# Designing an antibody Fv against an IrrE N-terminal-like domain

The target is an IrrE N-terminal-like domain-containing protein from Bacillales, and the sequence may cover just one domain.

Target: MMLPDKIKIAGVNYAVERAEELNNDPGDMGECIYQKALIRIKSNMAMDKQHQTFIHEMIHACIEEAGFGEQDEDFVNRVSIILHQVLKDNDFAWLKSE

The site includes helical residues Lys49, Glu73, Asp74, Asn77, Arg78, Ile81, Ile82 and Gln85, with loops at Asp25–Met29 and Glu70–Asp72.

Starting Fv: VH: EVQLVESGGGLVQPGGSLRLSCAASEFTFRGYSMSWVRQAPGKGLEWVSVIGIGGSTYYADSVKGRFTISRDNSKNTLYLQMNSLRAEDTGVYYCARLNRLYLLYWGQGTLVTVSS VL: DIQMTQSPSSLSASVGDRVTITCQASQDILDQLNWYQQKPGKAPKLLIFDADILLTGVPSRFSASGSGTDFTFTISSLQPEDIATYYCHQGFSYPWTFGQGTRLEIK

A model of the two together, with the target as the first chain:
Amino acid sequence: MMLPDKIKIAGVNYAVERAEELNNDPGDMGECIYQKALIRIKSNMAMDKQHQTFIHEMIHACIEEAGFGEQDEDFVNRVSIILHQVLKDNDFAWLKSE
Amino acid sequence: EVQLVESGGGLVQPGGSLRLSCAASEFTFRGYSMSWVRQAPGKGLEWVSVIGIGGSTYYADSVKGRFTISRDNSKNTLYLQMNSLRAEDTGVYYCARLNRLYLLYWGQGTLVTVSS
Amino acid sequence: DIQMTQSPSSLSASVGDRVTITCQASQDILDQLNWYQQKPGKAPKLLIFDADILLTGVPSRFSASGSGTDFTFTISSLQPEDIATYYCHQGFSYPWTFGQGTRLEIK
């Protein structure tokens, strides 16, 4: 399943872009640019890794929109791995039931 | 190119103290978690400690209470204060920079010898 | 604590051989397994991270696979410069742990 083109976080529409290259270190997989409301994900990875990386960047956006002044990258790294599994292993359709 | 240069190793008696330094250059030091990894002569790698961007710290059980990792972002320098040193602390100590949860860049190491 | 068990502890192979090293975690670590190469007298060097992602610039003869508890590292055609000790490393939870290493030699 491909990534979405956008995601709404705290009422803000973040654009989601797939990129062949990121302008960072050789192991970088994604980035979140708050001032542009933009999430960029490296495209030359397995789709499951792209999904995991998307969850990582989405958590950064959530923390920023919640008004925190600092972010703990170790926390985001470790939580995003587990949250990706939770989202993958469970059905959340009930959240949208009326 | 990212550079990490360890210093401060040497010969020390059991029970002594030593402070290691790791000078970082060619990247924004304050933006990365940093780690120490050691290797006893002829043995494998052993993770020692990590310090996060926000200052959170974690230690291997073998060094808790004796070693303290710290950083000075204004000097682009990582430190390892080693107290109550034991013979089994002997080894080469590497400074490493994390990317996410893996050790991407490594220094060349500094030798610590704990001997009578 | 998560124990990482590497096999074999040492290995001799000829240039051109396919080499396989395995690493087993004592509990599920998802894809949080990394592979490092260490040549004699040198610092370790990251080759593969997150189970199967090859670091940019690492030769394509290196590959890895696995998830959960069982992981495999492969050199498809051994070259003389691949003589080194190889370590797996779990980054899933503290304390981080390495396998005991696999010393690779040329016959």

Binder residues are marked HC (heavy chain) or LC (light chain) and numbered sequentially along each chain; unmarked residues are the target's. Each candidate is compared with the parent, the best design so far. All structures and outcomes here are computed predictions, not laboratory measurements.

## Candidate 1

We begin with HC Ser56Phe/Tyr102Ala and LC Tyr94Asn. HC Ser56 grazes Asp72, HC Tyr102 hydrogen-bonds to the Gly27 backbone, and LC Tyr94 hydrogen-bonds to Asp74 and lies against Arg78.

In a word, the prediction is worse. No reliable pose emerges, perhaps because two interface rings disappear together.

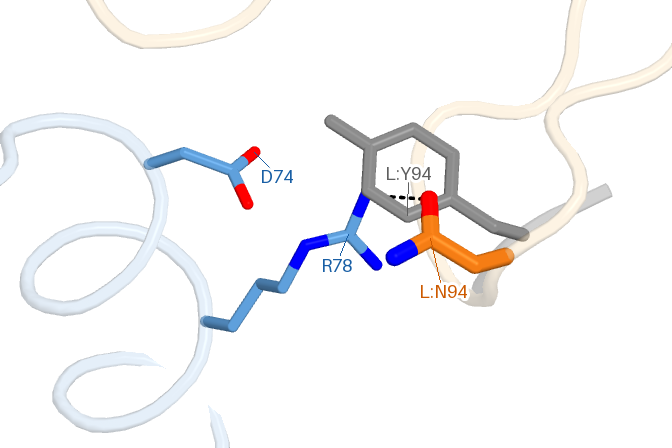
LC Tyr94Asn near Asp74 and Arg78, with the old side chain gray, the new orange and target residues blue. In every panel, a dashed line is a polar contact in that particular model; some don't hold up in repeat predictions, and the text doesn't count them.

## Candidate 2

In HC Ile53Asp/Tyr102Phe, the CDR-H2 isoleucine only brushes Glu73, while the CDR-H3 tyrosine bonds to Gly27.

Adding these should make binding tighter, and this becomes the parent. HC Asp53 hydrogen-bonds to the Glu73 backbone despite the like charge of nearby Asp72, and HC Phe102 rests on Gly27. HC Ser56 gains a hydrogen bond to Asp72, while three others vanish elsewhere. Carboxylates suit exposed backbone amides, but either substitution could explain the gain.

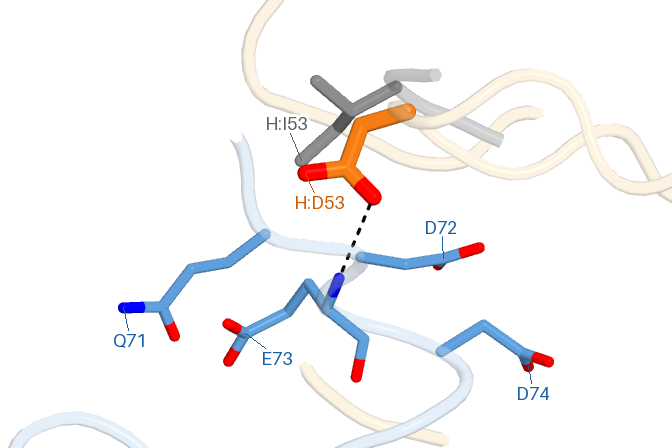
HC Ile53Asp beside Gln71, Asp72, Glu73 and Asp74.

## Candidate 3

Next come HC Tyr32Leu/Ser33Arg/Ser56Gly and LC Tyr94Glu. HC Tyr32 and HC Ser33 skim Asp25 and Asp74 respectively; HC Ser56 bonds to Asp72, and LC Tyr94 spans Asp74 and Arg78.

Taken together, these appear to disfavor predicted binding. HC Arg33 forms a salt bridge with Asp74, and LC Glu94 with Arg78. However, HC Arg33 also approaches the positive Arg78, and HC Asp53 loses Glu73. The new bridges may not repay those costs.

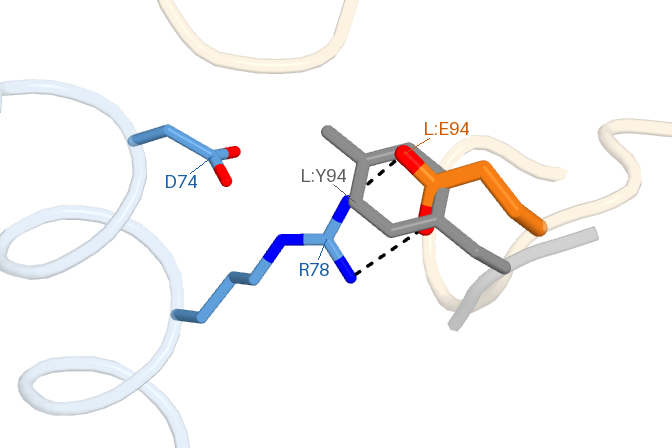
LC Tyr94Glu beside Asp74 and Arg78.

## Candidate 4

Consider HC Asn99Phe/Leu101Ala with LC Leu30Asn. HC Asn99 hydrogen-bonds to Asp25 and Asp28, HC Leu101 packs against Asn77 and Arg78, and LC Leu30 meets Gln85.

Introduced into the parent, these are a large predicted setback, with no dependable pose. Phenylalanine cannot replace the hydrogen bonds, and trimming both leucines probably sacrifices packing.

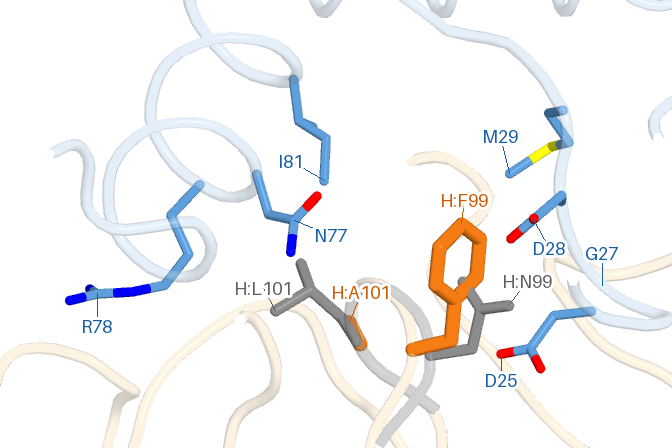
HC Asn99Phe/Leu101Ala laid onto the parent's pose, near Asp25, Asp28, Asn77 and Arg78.

## Candidate 5

In HC Met34Ile/Gly52Leu/Ser56Gly, only the serine has a steady contact, its bond to Asp72.

With these, predicted affinity rises, giving a new parent. HC Leu52 now packs against Asp74, while HC Ile34 and HC Gly56 make no lasting contact. Filling space beside the helix plausibly outweighs the lost bond, though no substitution is tested alone.

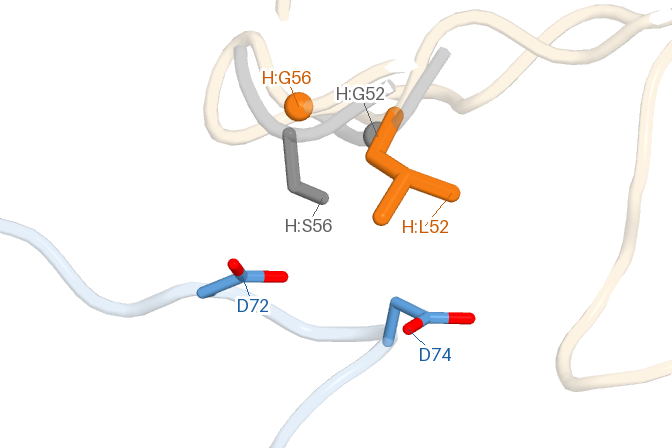
HC Gly52Leu/Ser56Gly near Asp72 and Asp74.

## Candidate 6

Now take HC Phe29Ile/Leu98Ile/Arg100Gly. The first two positions have no steady target contact. HC Arg100 packs on Met29, hydrogen-bonds to His56 and Asn77, and forms a salt bridge with Glu57.

The one-word prediction is neutral, so the parent stays. HC Gly100 keeps only a backbone bond to Asn77; HC Asn99 loses Asp28 and HC Leu104 loses Pro26. Perhaps the cost of burying and ordering arginine offsets its many contacts.

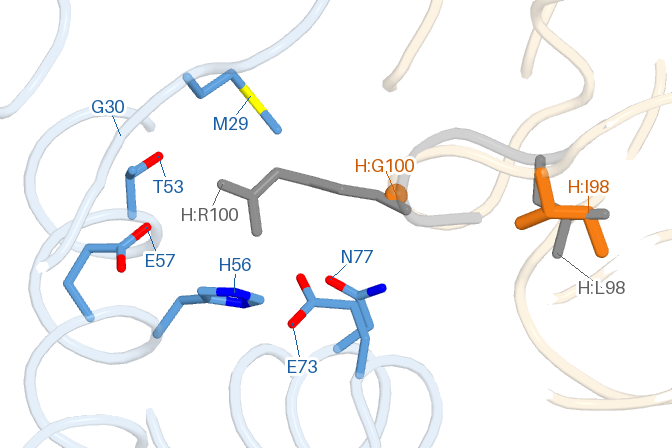
HC Leu98Ile/Arg100Gly near Met29, His56, Glu57 and Asn77.

## Candidate 7

HC Phe29Ile/Gly31Lys/Leu98Ile/Arg100Gly repeats that set and also replaces a CDR-H1 glycine that has no steady contact.

Adding these should tighten binding, and all four carry forward. Only HC Lys31 distinguishes this from candidate 6, yet it finds no steady partner. Longer-range attraction to the acidic site, or a changed loop shape, may be responsible.

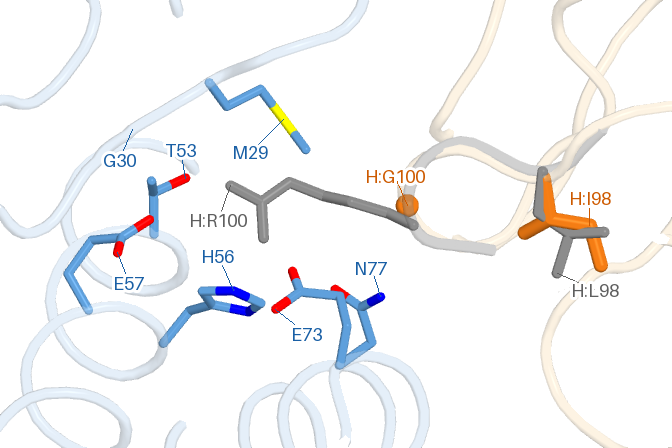
HC Leu98Ile/Arg100Gly with Met29, His56, Glu57 and Asn77.

## Candidate 8

Here we make HC Asp53Ser/Gly100Tyr/Leu101Phe and LC Tyr94Ser. HC Asp53 now bonds to the backbone of Glu73 and Asp74. HC Gly100 and HC Leu101 meet Asn77, and LC Tyr94 spans Asp74 and Arg78.

As a group, these appear to disfavor modelled binding strongly. HC Ser53 bonds to Asp72 and Asp74, HC Tyr100 reaches Met29 and His56, and HC Phe101 adds Ile81. But LC Ser94 loses contact, as do LC Leu30, LC Gln32 and LC Phe92. A bulkier CDR-H3 may lift the light chain off the helix.

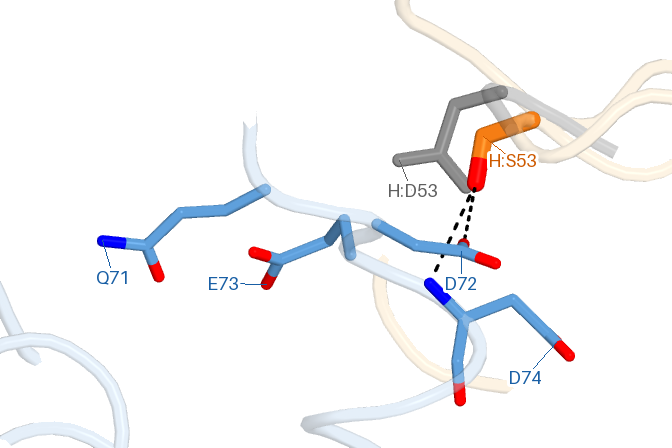
HC Asp53Ser beside Gln71, Asp72, Glu73 and Asp74.

## Candidate 9

The substitutions are LC Asp31Gly/Phe49Pro/Asp50Ser/Leu55Phe. Both aspartates form salt bridges with Lys49, framework LC Phe49 covers Gly27 and Met29, and LC Leu55 sits on Pro26.

Introduced here, they are a predicted setback. Both bridges go, LC Pro49 scarcely reaches Met29, and LC Phe55 shifts to Gly27. HC Phe102 and HC Leu104 lose their packing. Charge pairing and loop coverage probably both suffer.

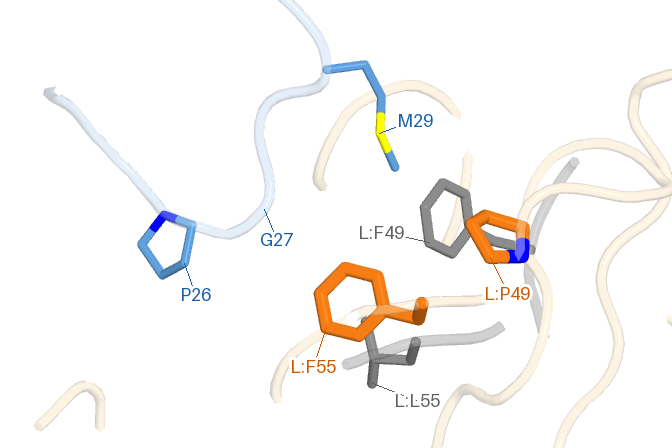
LC Phe49Pro/Leu55Phe near Pro26, Gly27 and Met29.

## Candidate 10

Next are HC Leu52Lys/Arg97Tyr/Leu101Lys and LC Leu30Glu. HC Arg97 pairs with Asp25; the leucines pack, in order, on Asp74, on Asn77 and Arg78, and on Gln85.

With these, predicted affinity falls sharply, and no convincing pose forms. A salt bridge is removed and three nonpolar side chains become charged, with HC Lys101 likely facing repulsion from Arg78.

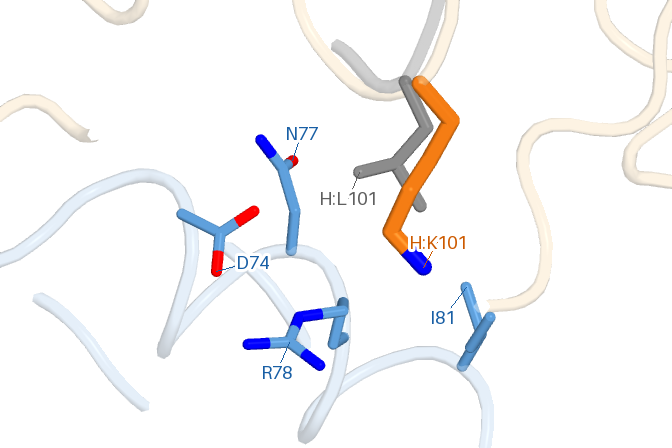
HC Leu101Lys laid onto the parent's pose, near Asp74, Asn77, Arg78 and Ile81.

## Candidate 11

We turn to HC Tyr32Met/Asp53Trp/Tyr105Phe and LC Tyr94Glu. Both HC tyrosines graze the Asp25 loop, while HC Asp53 and LC Tyr94 hydrogen-bond around Asp74.

Summed up briefly, the prediction is much worse. The pose is uncertain, so we can only infer a cause: tryptophan cannot mimic the carboxylate's backbone bonds, and glutamate may repel Asp74.

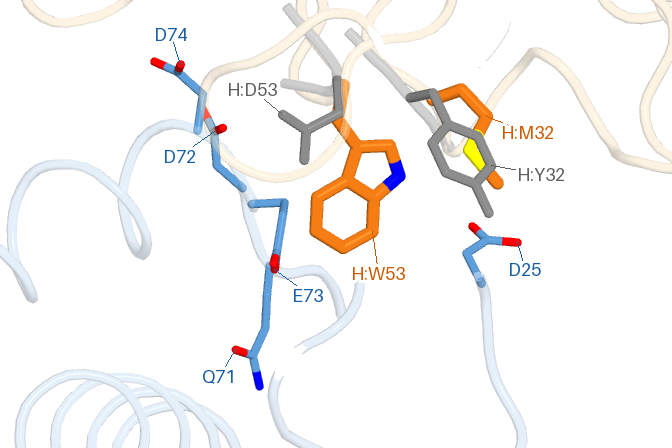
HC Tyr32Met/Asp53Trp with Asp25, Asp72, Glu73 and Asp74.

## Candidate 12

HC Asp53Ser and LC Leu30Trp/Asp31His alter contacts with the Glu73–Asp74 backbone, Gln85 and Lys49, respectively.

Adding these should make binding far weaker. No trustworthy pose results, possibly because polar anchors weaken on both chains at once.

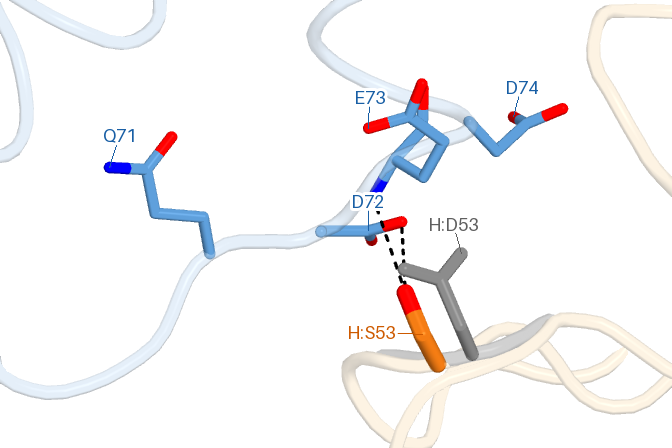
HC Asp53Ser near Gln71, Asp72, Glu73 and Asp74.

## Candidate 13

Consider HC Leu104Gln/Tyr105Ile with LC Phe49His/Tyr94Trp. HC Leu104 packs on Pro26, which HC Tyr105 brushes. LC Phe49 covers Gly27 and Met29, and LC Tyr94 bonds to Asp74.

Together, these appear to disfavor predicted binding heavily, leaving no credible pose. Polar replacements may suit the Pro26–Met29 surface poorly, and tryptophan lacks tyrosine's hydroxyl.

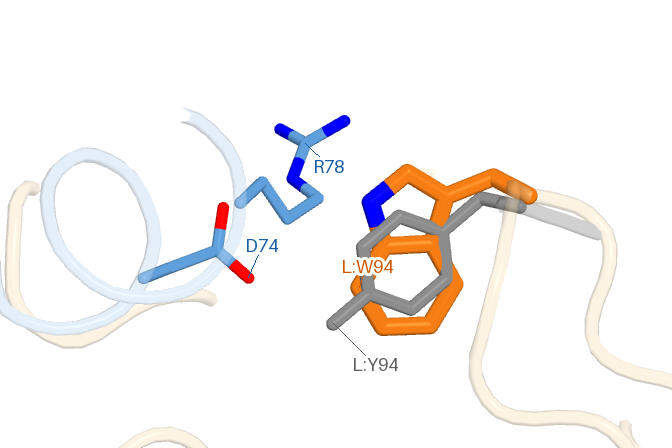
LC Tyr94Trp laid onto the parent's pose, beside Asp74 and Arg78.

## Candidate 14

In HC Ser33Lys with LC Phe49Ala/Leu55Ile, the serine skims Asp74 and the light-chain pair covers Pro26, Gly27 and Met29.

Introduced into the parent, these are a major predicted setback. HC Lys33 gains a salt bridge to Asp74 and a hydrogen bond to Asn77, but LC Ala49 and LC Ile55 hardly reach the loop. As in candidate 3, a new bridge seems unable to offset other losses.

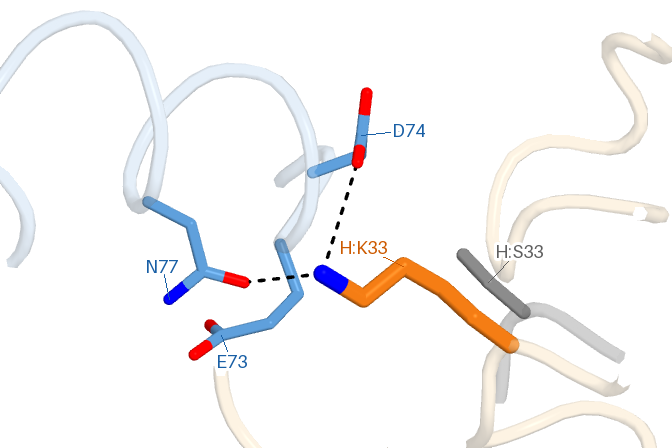
HC Ser33Lys near Glu73, Asp74 and Asn77.

## Candidate 15

HC Leu52Asn/Gly100Gln and LC Asp31Thr/Gln32Tyr change residues that contact Asp74, Asn77, Lys49 and Ile81, respectively.

With these, expected affinity drops steeply. Without a reliable pose the cause is unclear, though losing leucine packing and a Lys49 bridge could contribute.

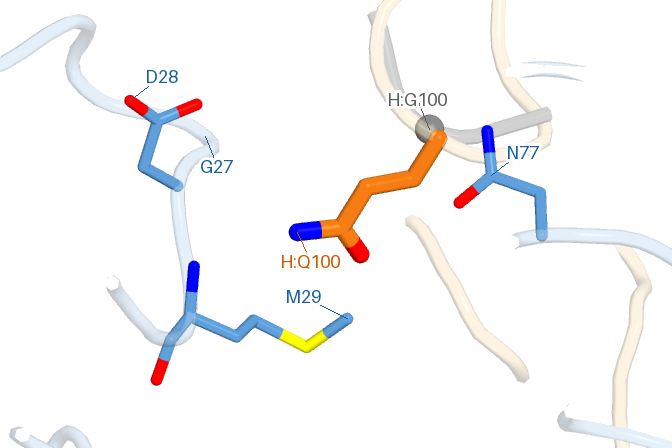
HC Gly100Gln near Gly27, Asp28, Met29 and Asn77.

## The resulting design

Candidate 7 is the best overall, carrying HC Phe29Ile/Gly31Lys/Met34Ile/Gly52Leu/Ile53Asp/Ser56Gly/Leu98Ile/Arg100Gly/Tyr102Phe. It is predicted to bind far better than the start, with moderate confidence in its interface.

Final Fv: VH: EVQLVESGGGLVQPGGSLRLSCAASEFTIRKYSISWVRQAPGKGLEWVSVILDGGGTYYADSVKGRFTISRDNSKNTLYLQMNSLRAEDTGVYYCARINGLFLLYWGQGTLVTVSS VL: DIQMTQSPSSLSASVGDRVTITCQASQDILDQLNWYQQKPGKAPKLLIFDADILLTGVPSRFSASGSGTDFTFTISSLQPEDIATYYCHQGFSYPWTFGQGTRLEIK

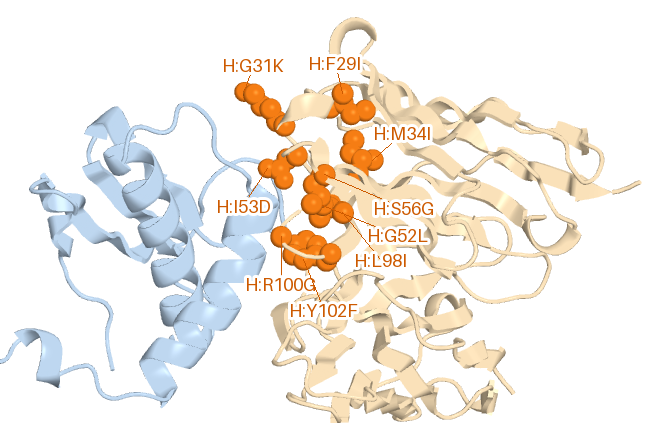
The final complex, with the target pale blue, the binder pale orange and side chains that differ from the start as orange spheres.

## What this target wants

Because substitutions come in groups, most single-position preferences remain inferences. Along the helix, the predictions favor aspartate at HC 53 for the Glu73–Asp74 backbone, leucines at HC 52 and HC 101, and tyrosine at LC 94 for Asp74 and Arg78. LC Leu30, LC Gln32 and LC Phe92 cover Ile81, Ile82 and Gln85.

Over Pro26–Met29, they favor nonpolar packing from HC Phe102, HC Leu104, LC Phe49 and LC Leu55. Complementary charges complete the interface: LC Asp31 and LC Asp50 at Lys49, HC Arg97 at Asp25 alongside HC Asn99, and HC Arg30 at Glu70. Lysine helps at HC 31 without a steady contact, and glycine suffices at HC 100.

The predictions argue against shrinking LC Phe49, replacing LC Tyr94 or HC Asp53, putting polar residues in place of packing leucines, and giving up established packing while adding salt bridges.